Side-chain substitutions in a minibinder against a GFA family protein

The binder covers a surface of strands and loops on a GFA family protein from Pseudomonadota, where aromatic and aliphatic side chains lie among charged residues and beside a cluster of cysteines.

Target sequence: MTDGMNGRCLCGNLQFAVRGKRLWVAHCHCDSCRRNTGSAVATFVGYNKDQLTYTRGERKFYESSPGVRRGFCADCGTPMTYEADRCPEEVHLYVSTLDEPGAYRPQLHVFFAERIPWMDLNDDLPRYQGLTPGAEPASWGPLHDQTEGHKG

Starting binder, 77 residues: NGFDVDVSDIDLDQESDDKELAKYKGQSYENFLAKIAKVEEQIANATSEKEVKRLYRELLIVNMAKAMKLAFSRGHV

All structures and binding effects described here come from computational prediction, not from laboratory measurement. Each trial makes one substitution in the current lead, the best binder so far, beginning with the starting design.

1. Q: What does V7I do in the binder's opening loop? A: It is predicted to be neutral. Val7 rests against target Lys21 and Arg22, while the slightly larger isoleucine keeps Arg22 and makes a backbone hydrogen bond to target Gln107. Elsewhere, contacts with target Arg86 and Cys28 drop out, so gains and losses may cancel. Valine stays.

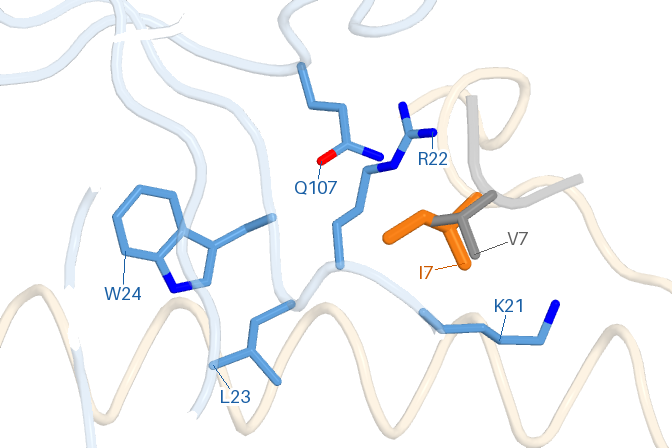
V7I, with the old side chain in gray, the new one in orange, and target residues including Lys21, Arg22 and Gln107 in blue. Throughout, dashed lines are the polar contacts of just the one model drawn; the discussion ignores those that don't recur across predictions.

2. Q: How does F72Y, in the third helix, fare? A: The modelled interaction gets much weaker. Phe72 nestles among target Trp24, His92, Val110 and Phe111, whereas the tyrosine variant cannot be placed reliably on the target. The added hydroxyl may be costly to bury in these largely nonpolar surroundings.

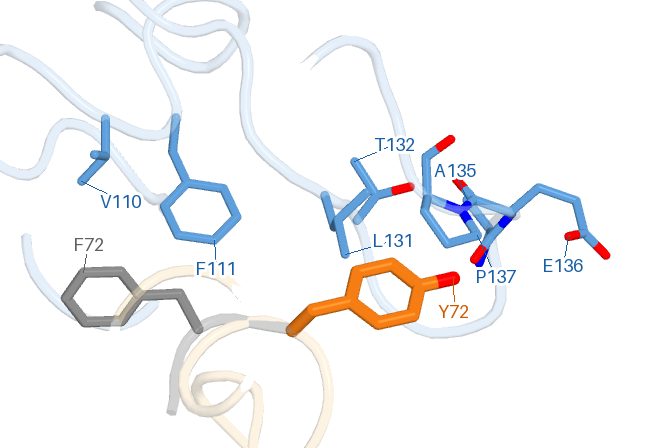
F72Y, laid onto the earlier design's pose, with target Val110, Phe111 and Leu131.

3. Q: What follows from H76V, in the binder's tail? A: A large predicted loss. His76 lies against target Cys28, Cys30, Cys33, Phe44 and Tyr82, with backbone hydrogen bonds to Ser32 and Arg70. With valine, the binder's position becomes uncertain. A short, branched side chain probably cannot fill the space that the flat ring occupies.

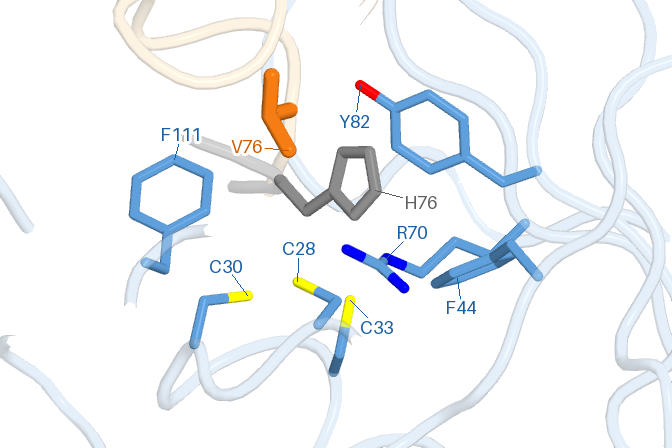
H76V with target Cys28, Cys30, Cys33, Phe44 and Tyr82.

4. Q: What happens with R74W, at the end of the third helix? A: It is predicted to weaken binding. Arg74 only grazes target Leu131. Tryptophan leans on target Arg86, but the distant salt bridge from binder Asp4 to target Lys21 disappears. The bulky ring may fit awkwardly, though the local contacts do not show why.

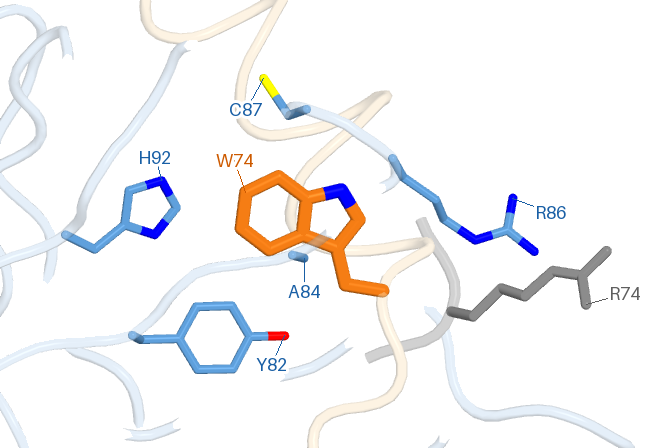
R74W, with the old binder laid onto the new pose, near target Tyr82, Arg86 and His92.

5. Q: What is the effect of D17T, in the first helix? A: The modelled interaction gets much stronger. Asp17 has no lasting contact with the target, whereas threonine meets target Pro126 and Tyr128. Trading a negative charge for a small side chain with a methyl group plausibly suits those rings. This variant becomes the current lead.

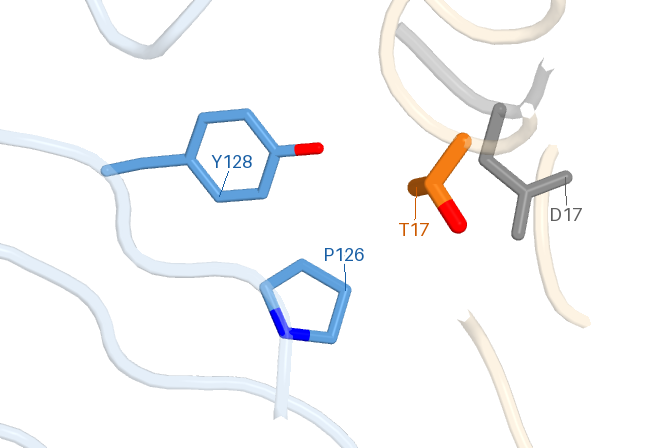
D17T with target Pro126 and Tyr128.

6. Q: How does M68F, in the third helix, compare? A: Predicted binding is about the same. Met68 touches target Tyr128, and phenylalanine reaches target Leu108 and Val110 instead, apparently an even trade of hydrophobic contacts. Target Lys21 also loses its hydrogen bond to the backbone of binder Val5 and meets binder Asp6. Methionine is retained.

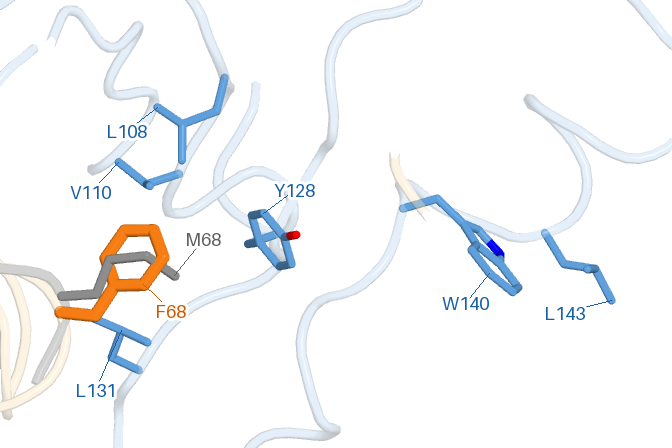
M68F with target Leu108, Val110 and Tyr128.

7. Q: What comes of F72A? A: It is strongly disfavored by the calculation. Alanine gives up the ring's contacts with target Trp24, His92, Val110 and Phe111, and merely brushes Arg86 and Leu131. Binder His76 also loses target Cys28. Together with the tyrosine result, this suggests a pocket that needs filling with something large and nonpolar.

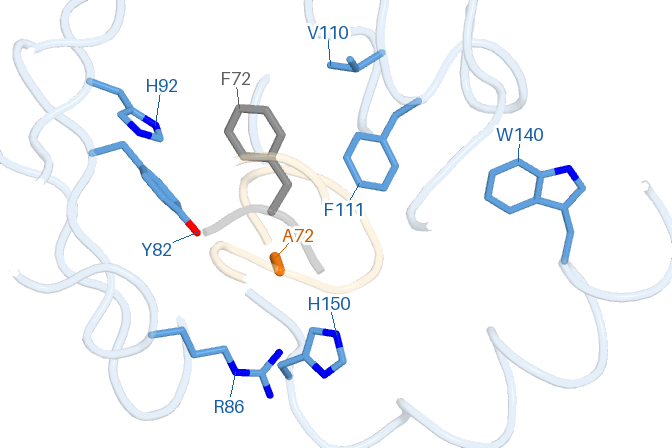
F72A with target Arg86, His92, Val110 and Phe111.

8. Q: What does D11S do in the opening loop? A: It brings no clear predicted gain or loss. Asp11 forms a salt bridge with target Arg105, and serine finds no regular partner. Such bridges often add little when water competes for both charges, which may be the case here. The current lead keeps aspartate.

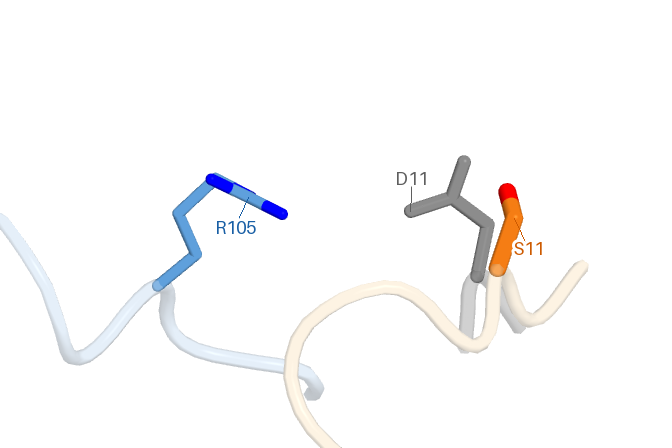
D11S with target Arg105.

9. Q: How does M68L fare? A: It is predicted to be deleterious. Methionine's contact with target Tyr128 gives way to leucine's with target Val110 and Leu131. Phenylalanine also leaves Tyr128, at no predicted cost, so that change alone is no explanation. Leucine's branched shape may fit less well.

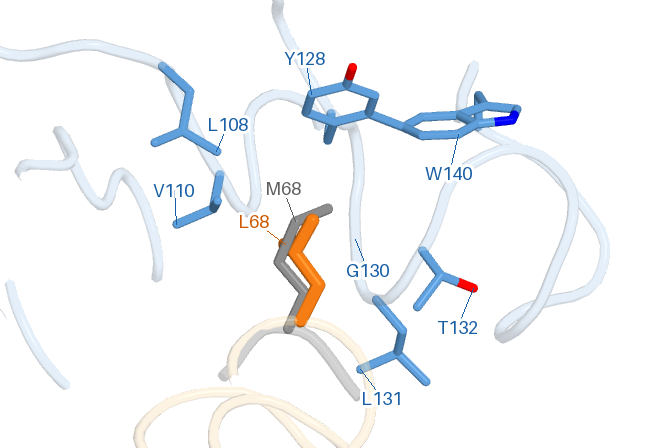
M68L with target Val110, Tyr128 and Leu131.

10. Q: What follows from R74A? A: A predicted gain. In the current lead, Arg74 sits near target Arg86, another positive charge. Alanine removes that pairing, and its backbone hydrogen-bonds to target Ser65. The binder's tail also adjusts: Gly75 takes over from His76 in bonding to target Arg70, His76 reaches target Phe111, and Val77 leaves target Ser64 and Ser65. Since tryptophan also removes the charge, small size probably matters alongside reduced repulsion. R74A joins D17T in the current lead.

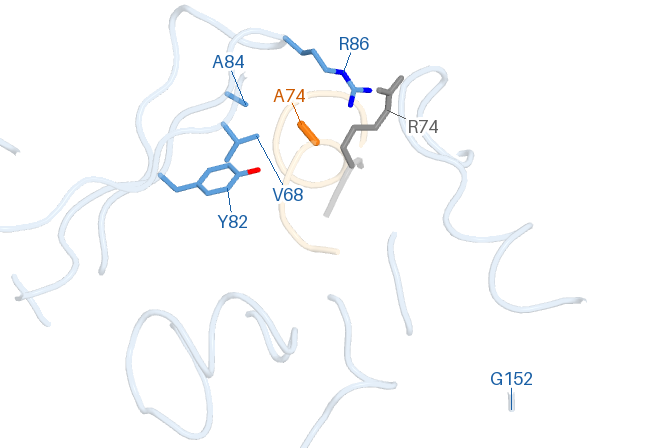
R74A with target Val68, Tyr82, Ala84 and Arg86.

11. Q: What is the effect of M64I, in the third helix? A: The modelled interaction is essentially unchanged. Both methionine and isoleucine sit against target Trp24 and Leu108, so a hydrophobic side chain of similar size seems to do the same job. The substitution is not carried forward.

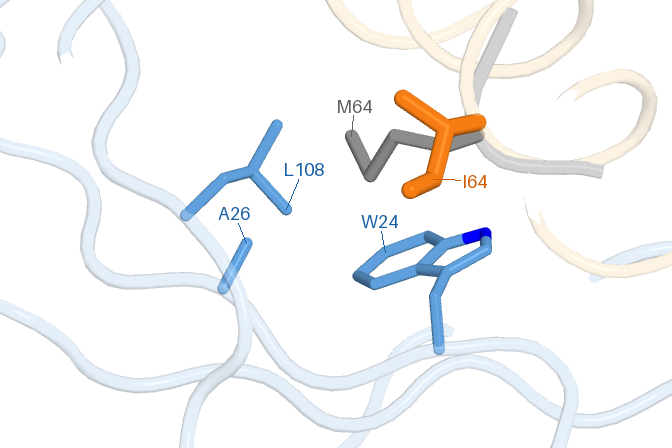
M64I with target Trp24, Ala26 and Leu108.

12. Q: What happens with L12V, just before the first helix? A: It is predicted to weaken binding greatly. Leu12 spans target Gln107 and Pro126, while the shorter valine reaches only Gln107. Elsewhere the binder picks up contacts with target Met1, Cys87 and Pro133 but loses others with Ser65 and Arg86. Leucine's reach may help hold this loop in place.

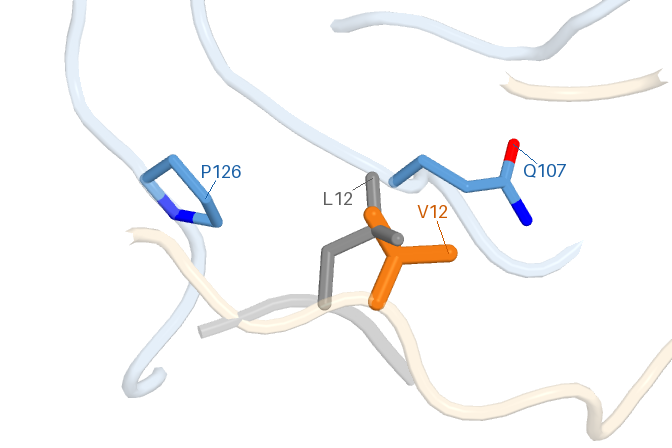
L12V with target Gln107 and Pro126.

13. Q: How does M64Q compare? A: The calculation strongly disfavors it. Methionine covers target Trp24 and Leu108, and no trustworthy arrangement emerges with glutamine. Because glutamine is about as long as methionine, and isoleucine is tolerated, the likely problem is a polar amide on a hydrophobic patch.

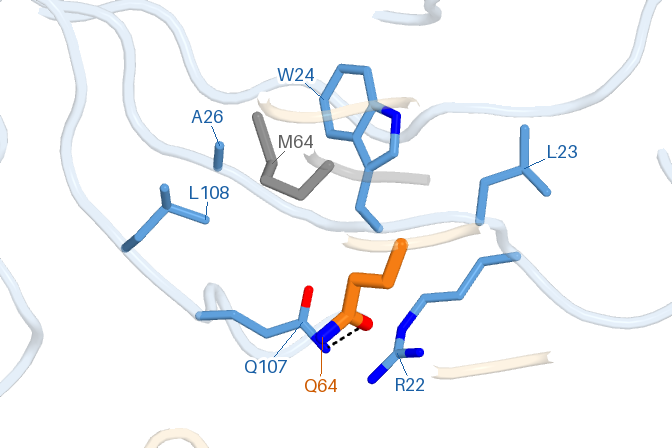
M64Q with target Trp24, Gln107 and Leu108.

14. Q: What does H76L do? A: The modelled interaction gets weaker. Histidine contacts target Cys28, Cys30, Cys33, Phe44, Tyr82 and Phe111, of which leucine keeps only Phe111. Far away, binder Asp4 gains a contact with target Met1. As with valine, an aliphatic group appears to be a poor stand-in for the flat, polar ring.

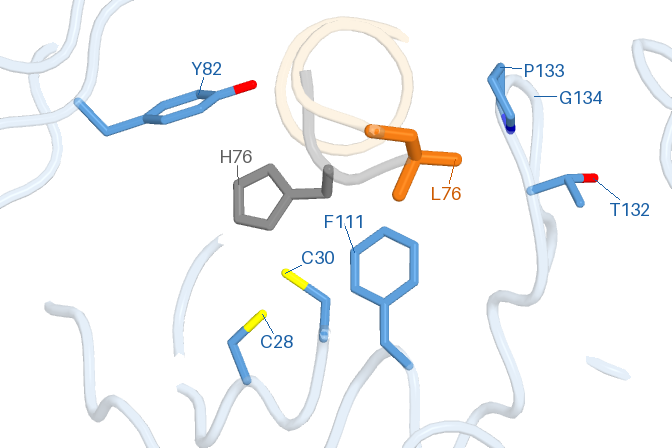
H76L with target Cys28, Cys30, Tyr82 and Phe111.

15. Q: What comes of N63V, in the third helix? A: It is predicted to be highly deleterious. Asn63 rests on target Leu23, and the valine variant has no dependable placement. Valine might seem a natural partner for leucine, so the contacts do not explain this result. Its branching close to the backbone may sit badly in the helix here.

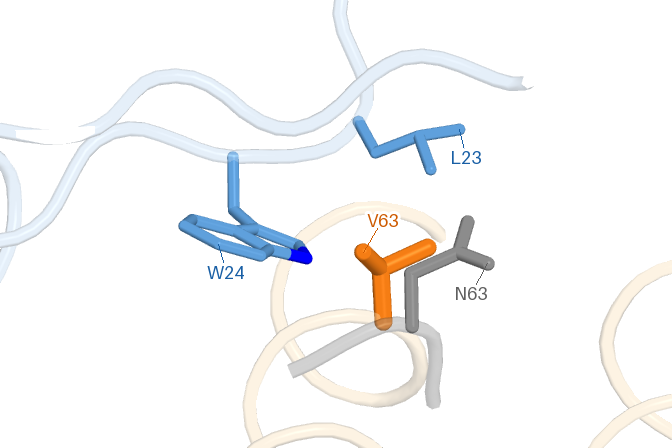
N63V, laid onto the earlier design's pose, with target Leu23 and Trp24.

16. Q: How does M68L fare with Ala74 now in the binder? A: It again gives a predicted loss. Here Met68 touches target Leu131, whereas leucine meets target Val110 and Trp140. The same outcome with different partners hints that leucine's shape matters more than any one lost contact.

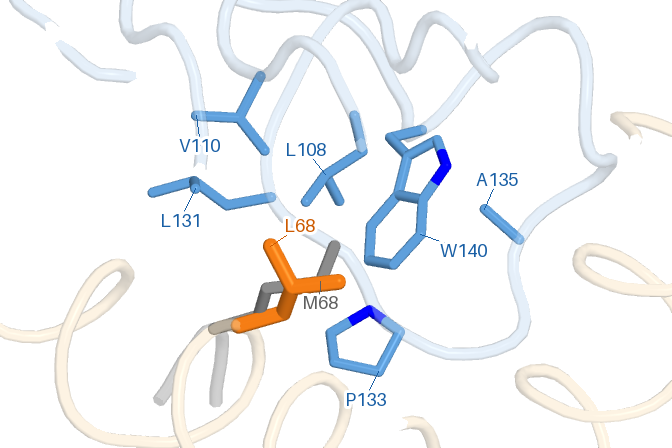
M68L with target Val110, Leu131 and Trp140.

The best design overall carries D17T and R74A. It is predicted to bind much more strongly than the starting design, and its interface is modelled with confidence.

Final sequence: NGFDVDVSDIDLDQESTDKELAKYKGQSYENFLAKIAKVEEQIANATSEKEVKRLYRELLIVNMAKAMKLAFSAGHV

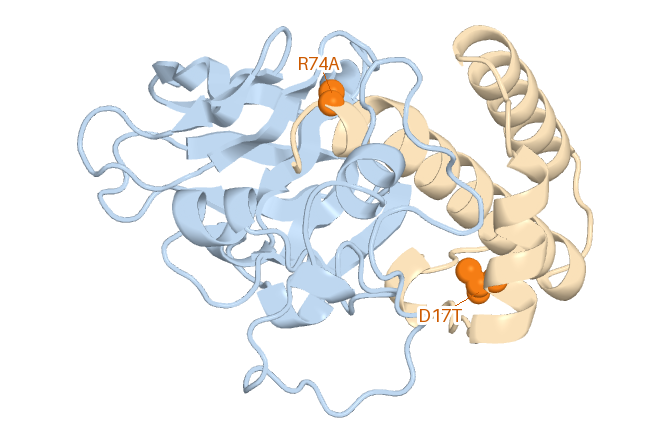
The whole final complex, with the target in pale blue, the binder in pale orange, and the side chains from D17T and R74A as orange spheres.

What does this target want from a binder? The predictions favor a third helix that presents Phe72 to the pocket around target Trp24, His92 and Val110, with hydrophobic methionine or isoleucine at binder position 64 against target Trp24 and Leu108. They also favor keeping binder His76 at the cysteine cluster, Asn63 beside target Leu23, and Leu12 reaching target Pro126. The predicted gains come from threonine at position 17, also next to target Pro126, and from small, uncharged alanine at 74, near target Arg86.

Binder positions 7 and 11 tolerate the substitutions tried, and 68 accepts methionine or phenylalanine. The calculations argue against added polarity at 64 or 72, shorter side chains at 12 or 72, aliphatic replacements at 76, valine at 63, leucine at 68, and bulk or positive charge at 74.